Mutations in a minibinder against a YCII-related domain-containing protein

The target is a bacterial YCII-related domain-containing protein, with this sequence: MRYLCLIYGTDAQTSHFSAQDMDRYIHEHLDYDAHLQALGKLVAAEALQPAGTAVTVRMRNDKLSVTDGPFVETSEQLGGFYVVKADSDEEALQLAAGIPSARFSSIEVRKAFSISDSGDQGSGP

The starting minibinder has this sequence: SLEEEVRGMSREELLAFLRRALRGASNHADFYSILRAGYSYVALLAARGDIEEAERVYAEILEVSAE

Predicted starting complex, target first:
């Protein structure tokens, strides 16, 4: 079963990081990515550019509309995500809790609609 | 993608690229994406059986990231 882990936070949460702190923080994530891959549980992970660089696209009656910014404006903004494979909701929560940013960010865990994911086991690109 | 771009580089080209890219990085997403591309090169070397080179390049990327 696939779960989406959405990482929400603010720039203030890491604003005090030295260059060494940031390097360590990023490597903790890369190490966690490798850990999930070794277990066959990582589908995808990305760190996103700042929310201020986002654009919102709509198509209404065959008319394209593009608005600067994210669709949802909140104090905490989407900064990255994981897509993981887990055998239960409880495992998905444990995997999300292991994401290093969970220490000071909020991680929304949402189960994906599962039609047929059996072919993805152990063979990601 | 960055992973595709680095795949064809030599070791020296990779390290020069990482230094330039990390100097230009403005946020943690830049740092994460750049370093992930560097480590994908290491994974490719290991998959080809070039384990000693993979270990060397891994250590060199760690040094570059600490700069």
């Amino acid at each position: 079963m696939r779960y989406l882990c959405l990482i929400y936070g603010t720039d203030a949460q890491t604003s005090h990081f030295s260059a060494q702190d940031m390097d360590r923080y990023i490597h903790e994530h890369l190490d966690y990515d490798a850990h999930l891959q070794a277990l066959g549980k990582l589908v995808a992970a990305e760190a996103l550019q700042p929310a201020g660089t986002a654009v919102t696209v709509r198509m209404r009656n065959d008319k394209l509309s593009v608005t600067d910014g994210p669709f949802v404006e909140t104090s905490e903004q989407l900064g990255g995500f994981y897509v993981v494979k887990a055998d239960s909701d409880e495992e998905a929560l444990q995997l999300a809790a292991g994401i290093p940013s969970a220490r000071f960010s909020s991680i929304e865990v949402r189960k994906a609609f599962s039609i047929s994911d059996s072919g993805d086991q152990g063979s990601g690109p | 993608s960055l992973e595709e771009e680095v795949r064809g580089m030599s070791r020296e080209e990779l390290l020069a690229f990482l230094r330039r890219a990390l100097r230009g990085a403005s946020n943690h997403a830049d740092f994460y994406s750049i370093l992930r591309a560097g480590y994908s090169y290491v994974a490719l070397l290991a998959a080809r059986g070039d384990i000693e080179e993979a270990e060397r390049v891994y250590a060199e990327i760690l040094e570059v990231s600490a700069e």

All structures and binding effects here are computed rather than measured, so they may be mistaken.

What happens when the starting binder changes from Y to L at position 32? Its Y32, in helix 3, lies against target I26, H29, L30, E46 and A47 and hydrogen-bonds to target D33.

Predicted binding is reduced, so the starting design remains the parent, the best design so far and the base for the next mutation. The mutant cannot be placed reliably on the target, which leaves its contacts unknown. Leucine has neither an aromatic ring nor a hydroxyl, so it probably gives up some packing along with the bond to D33.

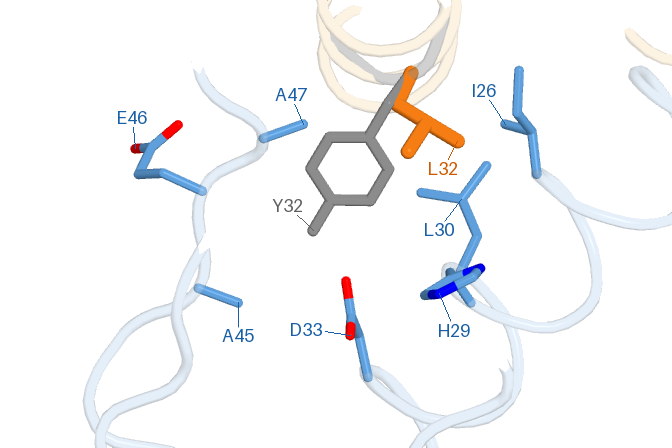
Y to L at position 32, overlaid on the parent's pose, with the old side chain in gray, the new one in orange and target residues including I26, L30 and D33 in blue. In every panel, a dashed line is a polar contact in that particular model; the text counts only contacts that most of the models share.

How does Y to D at position 32 fare, putting a short acid in place of the tyrosine that bonds to target D33?

This design underperforms the parent in silico and is dropped. Its bound arrangement is uncertain. Aspartate is polar, but it would bring a negative charge toward target D33 and E46 while covering little of the nearby hydrophobic surface, and either could contribute.

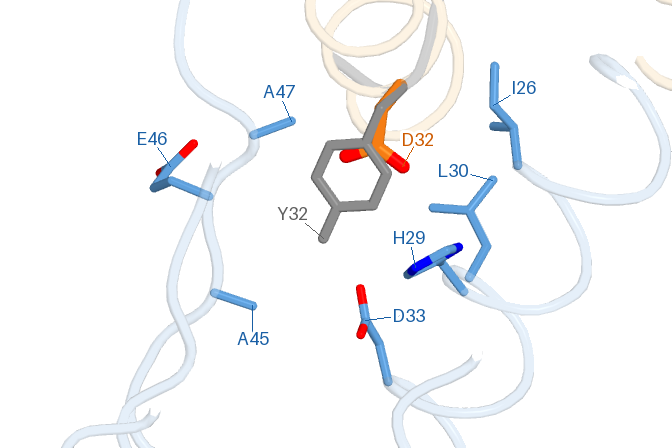
Y to D at position 32, overlaid on the parent's pose, among target residues including L30, D33 and E46.

Binder L62, in helix 4, rests against target H27. What does L to M at position 62 do?

Predicted binding is essentially unchanged, and the parent keeps its leucine. Methionine touches the same histidine, which suggests that either of these similarly sized hydrophobic side chains can supply the contact.

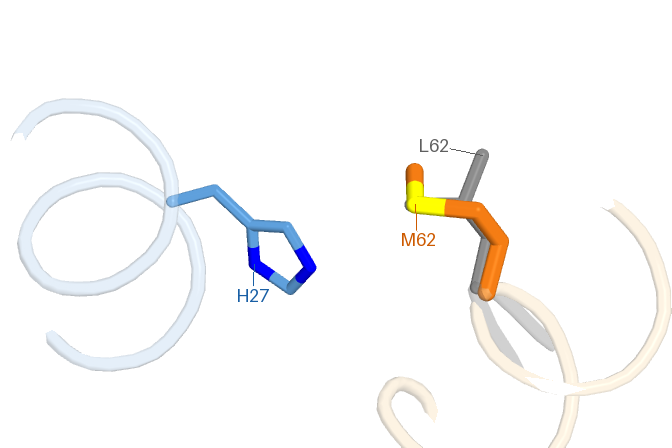
L to M at position 62, beside target H27.

Binder N27 sits in the loop before helix 3 and hydrogen-bonds to target Q49. What follows from N to M at position 27?

The mutation is predicted to impair binding, so N27 stays. No dependable structure of this complex emerges. Methionine lacks the amide of asparagine, making the loss of the bond to Q49 a plausible cause.

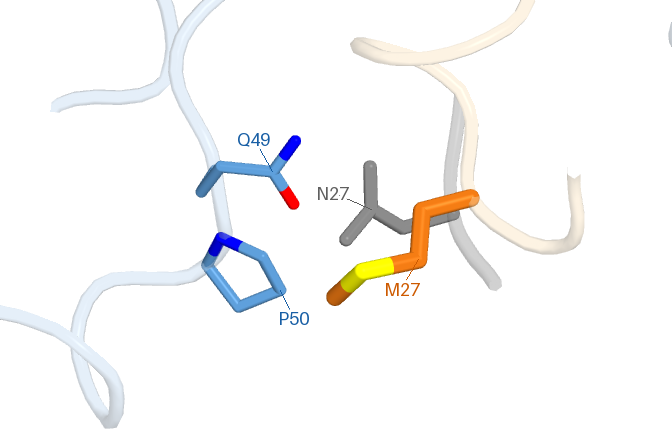
N to M at position 27, with target Q49 and P50.

What is the effect of H to F at position 28, at the start of helix 3, where the binder's histidine touches target M22?

The result is a large predicted gain, and this design becomes the parent. F28 lies against target Y25, I26, H29 and A47. Nearby, binder A29 gains contact with target Q49, while binder Y32 settles against target D33 and loses contact with I26. The nonpolar ring probably suits this largely hydrophobic patch, where a target helix meets a strand, better than the more polar histidine does.

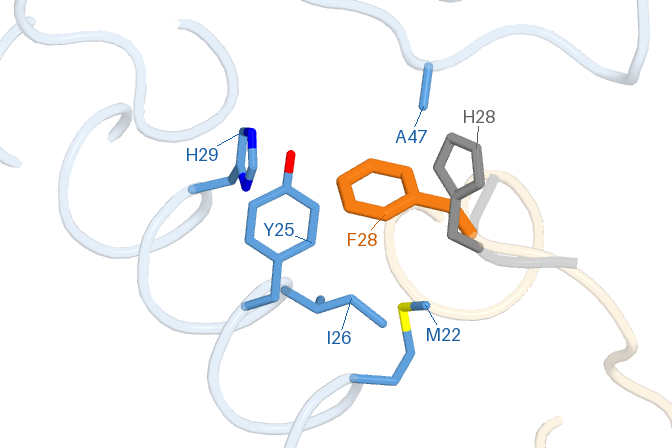
H to F at position 28, with target M22, Y25, I26, H29 and A47.

With F28 in place, binder Y32 touches target H29, L30, D33, E46 and A47 and still hydrogen-bonds to D33. How does Y to F at position 32 compare?

It is predicted to bind much more weakly and is not kept. Although the mutant's placement is too uncertain to read contacts from, the chemical comparison is simple, because phenylalanine is tyrosine without the hydroxyl. That points to the hydrogen bond with D33 as an important part of what Y32 contributes.

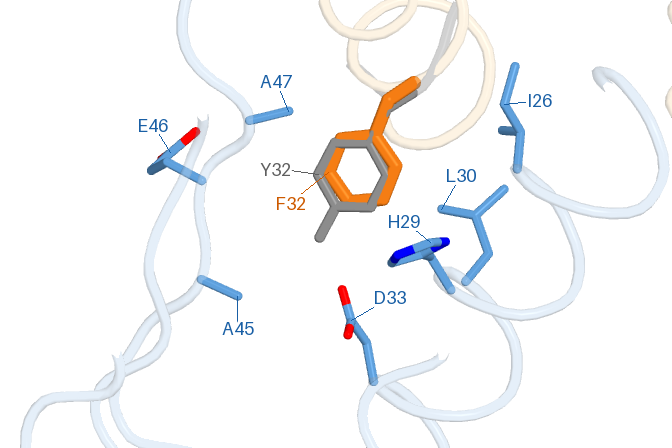
Y to F at position 32, among target residues including H29, L30 and D33.

What about Y to W at position 32, which exchanges the same D33-bonded tyrosine for a larger ring with its own hydrogen-bond donor?

Predicted binding is greatly reduced, and the parent keeps Y32. The modelling gives no trustworthy view of where tryptophan sits. Its ring NH lies in a different place from the tyrosine hydroxyl, so it may be unable to reach D33, and the wider ring may fit poorly.

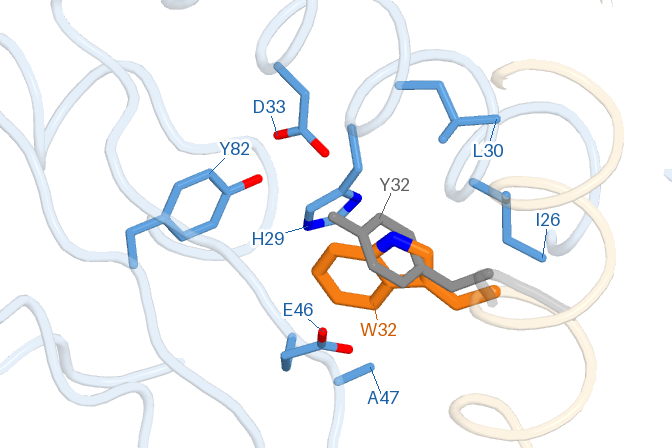
Y to W at position 32, among target residues including H29, D33 and Y82.

Binder S65, in helix 4, hydrogen-bonds to target D23. What comes of S to R at position 65?

The design underperforms in silico, so the serine stays. R65 forms a salt bridge with target D23 and both touches and hydrogen-bonds to target H27, while binder L62 loses its contact with that histidine. The new contacts look favorable and do not by themselves explain the result. The lost L62 packing, or the cost of holding a long, flexible side chain still, may outweigh them.

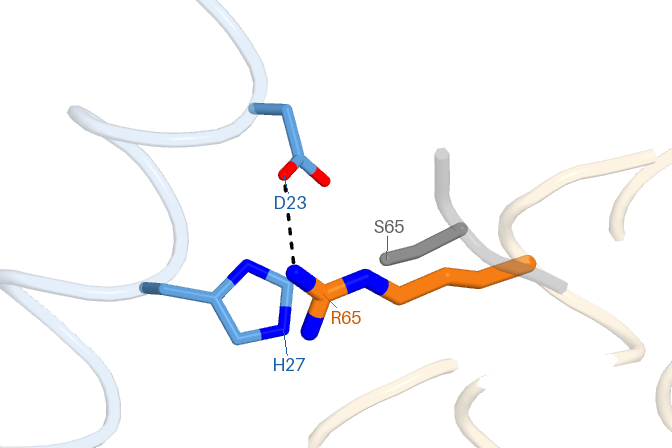
S to R at position 65, with target D23 and H27.

Binder Y32 bonds to target D33 through a hydroxyl, a group threonine also carries. How does Y to T at position 32 turn out?

It brings a large predicted loss and is discarded. The complex cannot be modelled with confidence, but threonine holds its hydroxyl close to the backbone, probably too far from D33. It also lacks the ring, and its branched shape is generally less suited to a helix.

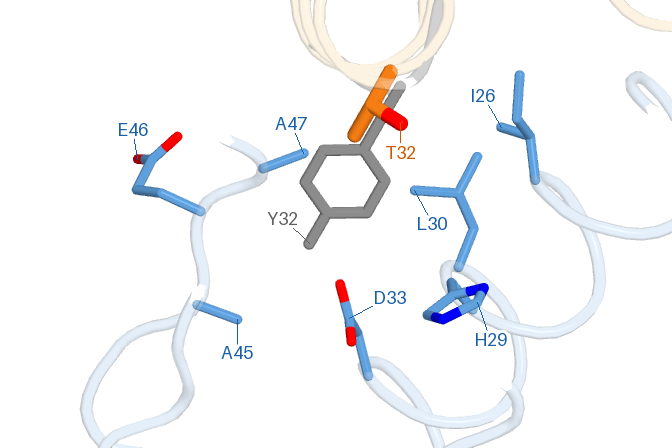
Y to T at position 32, among target residues including L30, D33 and A47.

Binder F31, in helix 3, leans on target I26. What does F to R at position 31 change?

Predicted binding is greatly improved, and the new parent carries both F28 and R31. Arginine keeps the contact with I26 and adds a salt bridge to target D23, and binder Y32 regains its own contact with I26. The likely explanation is that the hydrocarbon part of arginine stands in for the ring while its charged tip pairs with an acid that phenylalanine could not use.

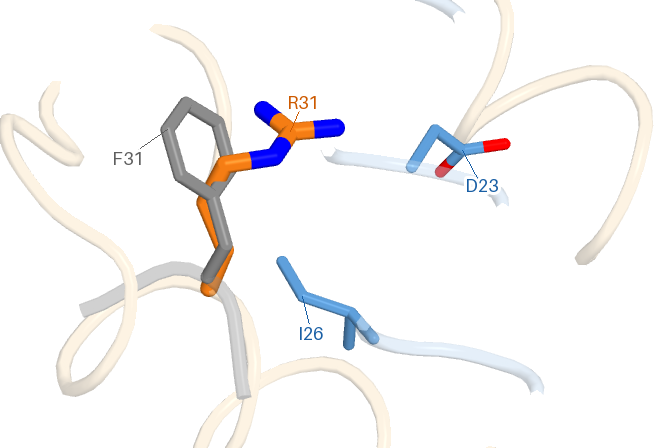
F to R at position 31, with target D23 and I26.

How does this parent respond to R to V at position 31, where its arginine touches target I26 and pairs with target D23?

The valine design is predicted to bind more weakly, so R31 is retained. V31 still touches I26, but the salt bridge is gone. Since phenylalanine, valine and arginine all reach I26, the pairing with D23 is probably what sets arginine apart.

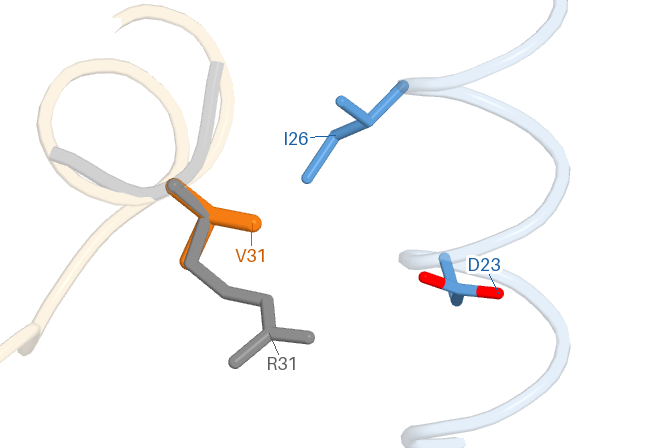
R to V at position 31, with target D23 and I26.

Near the end of helix 4, binder A66 only grazes target D23. What is the result of A to L at position 66?

This mutation is predicted to impair binding severely and is left behind. L66 reaches target Q20, but binder R31 loses contact with target I26, and binder S65 loses its hydrogen bond to target D23. The bulkier side chain seems to disturb its neighbors' interactions in exchange for a contact at the rim.

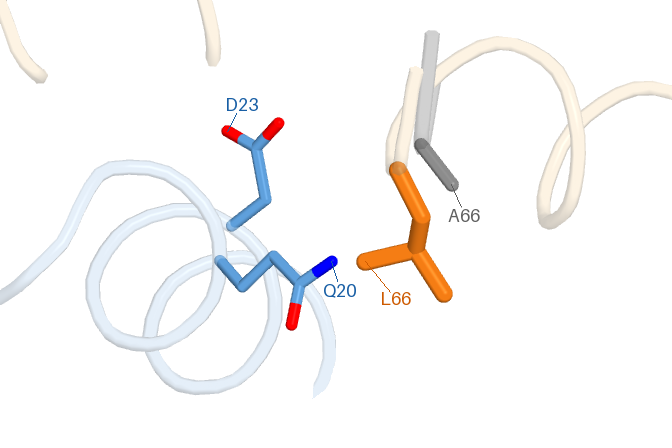
A to L at position 66, with target Q20 and D23.

In the current parent, Y32 contacts target I26, H29, L30, D33, E46 and A47, with its hydroxyl bonded to D33. What happens with Y to Q at position 32?

Predicted binding falls steeply, and the parent stands. The glutamine's contacts cannot be assigned with any certainty. Its amide could in principle donate a hydrogen bond to D33, but a shorter, flexible side chain is unlikely to position that donor or fill the space as a rigid ring does.

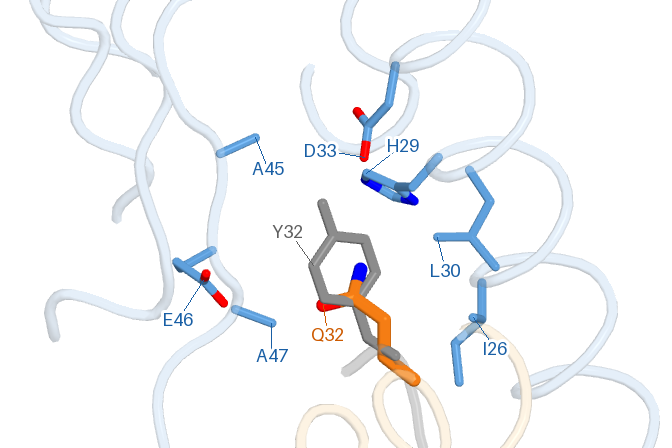
Y to Q at position 32, among target residues including H29, L30 and D33.

How does Y to L at position 32 fare now that F28 and R31 accompany this broadly packed, D33-bonded tyrosine?

It underperforms the parent by a wide margin in silico and is not adopted. This time the contacts can be read: L32 touches only target I26 and L30 and makes no bond to D33. Binder R36 gains a salt bridge with D33 but loses its hydrogen bond to the backbone of target A45, and binder A29 loses contact with target Q49. Giving D33 another partner apparently does not make up for these losses.

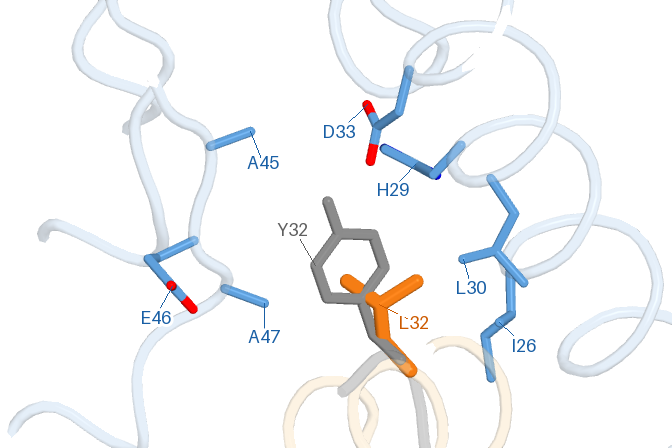
Y to L at position 32, among target residues including I26, L30, D33 and A45.

Binder S33, in helix 3, makes no consistent contact with the target. What does S to H at position 33 do?

The mutation is predicted to improve binding, and it joins F28 and R31 in the parent. Binder H33 hydrogen-bonds to target E46 and lies against target A47. Farther along the helix, binder L35 now touches target H27, and binder Y39 touches and hydrogen-bonds to target D31, although Y32 loses contact with target I26. Histidine probably helps by spanning a gap to the target strand that serine is too short to cross, and the shifts elsewhere may contribute.

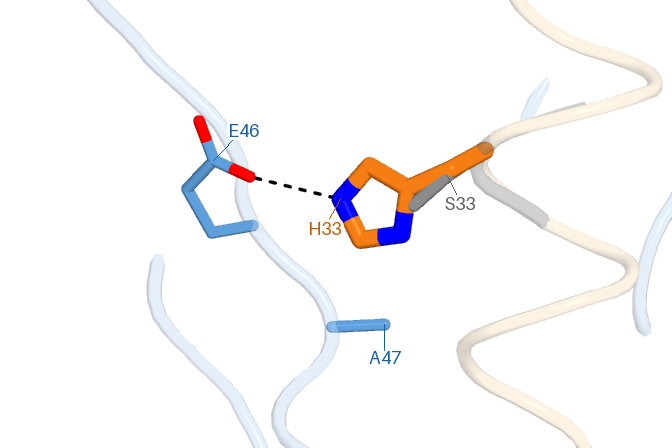
S to H at position 33, with target E46 and A47.

In this parent, S65 hydrogen-bonds to target D23 and H27 and also rests against H27. What does S to R at position 65 do in this setting?

The predicted loss is large, and S65 is kept. R65 touches both target residues, forming a salt bridge with D23 and a hydrogen bond with H27. Binder Y32 regains target I26, and binder H33 adds contacts with target E46 and the backbone of A47. However, binder Y39 loses its packing and hydrogen bond with target D31, and binder Y58 loses its bond to the same acid. In both settings, arginine here comes with lost contacts elsewhere, which suggests that accommodating it shifts how the binder sits.

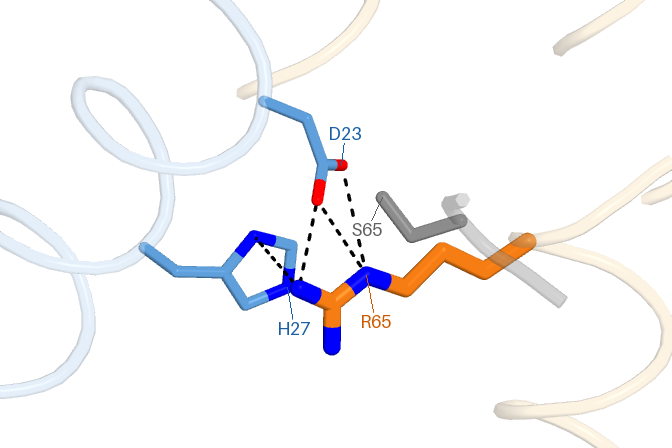
S to R at position 65, beside target D23 and H27.

Binder Y39, in helix 3, lies across target H27, L30 and D31 and hydrogen-bonds to H27 and D31. How does Y to V at position 39 compare?

This design is predicted to bind far more weakly and is set aside. V39 merely brushes target L30. Binder R31 also loses contact with target I26, while binder Y32 gains it. Valine is short and has no polar group, so the loss of tyrosine's packing and hydrogen bonds is the likely cause.

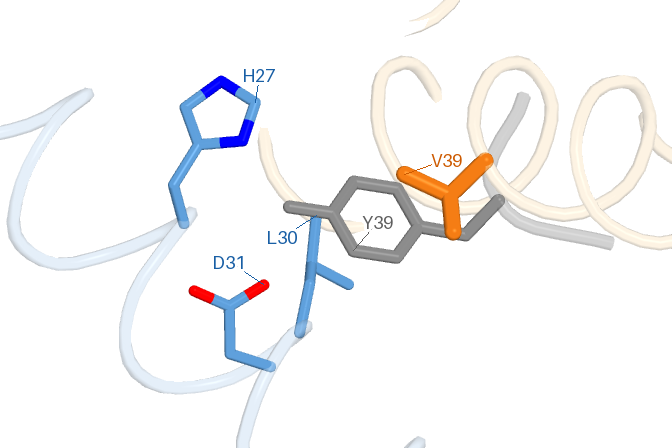
Y to V at position 39, with target H27, L30 and D31.

With binder H33 beside it, Y32 touches target H29, L30 and A47 and hydrogen-bonds to target D33. What is the effect of Y to F at position 32 here?

Predicted binding is sharply reduced, so the tyrosine remains. F32 lies against target I26, L30 and A47 but cannot bond to D33. Binder F28 also loses contact with target H29, and binder A29 with target L48. Because the ring still occupies the site, the result suggests that the hydroxyl matters both for its own bond and for holding the neighboring residues in place.

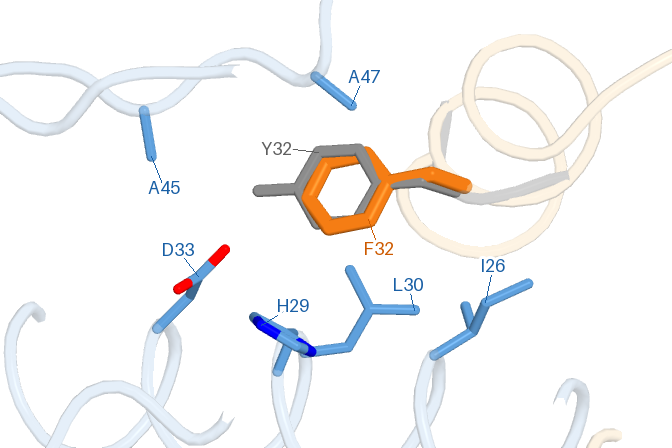
Y to F at position 32, among target residues including I26, L30, D33 and A47.

The best design overall combines H to F at position 28, F to R at position 31 and S to H at position 33. It is predicted to bind much more tightly than the starting design, and its interface is modelled with confidence. Its sequence is: SLEEEVRGMSREELLAFLRRALRGASNFADRYHILRAGYSYVALLAARGDIEEAERVYAEILEVSAE

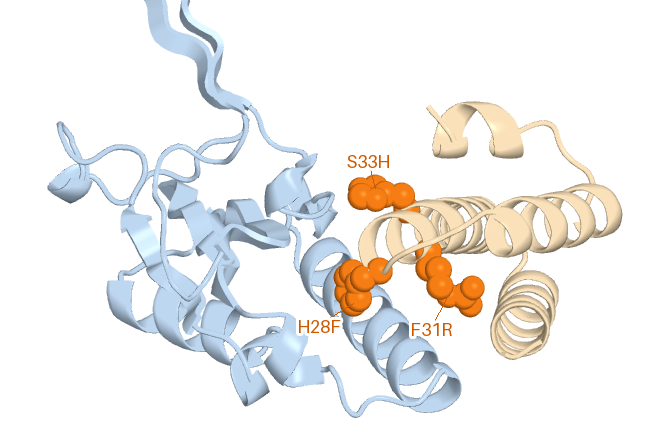
The whole final complex, with the target in pale blue, the binder in pale orange and the side chains that differ from the start as orange spheres.

Against this target, the predictions favor a binder helix whose side chains combine packing with well-placed polar groups. Position 32 calls for tyrosine, with its ring against target H29, L30 and A47 and its hydroxyl on D33. Position 28 favors a nonpolar aromatic ring beside target Y25 and I26. Position 31 favors arginine, which touches target I26 and pairs with D23, and position 33 favors histidine, which reaches target E46 and A47. Tyrosine at position 39 engages target H27 and D31, and asparagine at position 27 supplies a partner for target Q49. Binder A29, D30, L35, R36 and Y58 also make modelled contacts, though their preferences are untested.

On helix 4, position 62 accepts leucine or methionine, while positions 65 and 66 do better in silico as serine and alanine than as arginine and leucine. The predictions argue against replacing Y32, even with another aromatic or hydrogen-bonding residue, against the nonpolar substitutes tried at positions 27, 31 and 39, and against extra bulk at the end of helix 4, where new contacts come at the expense of existing ones.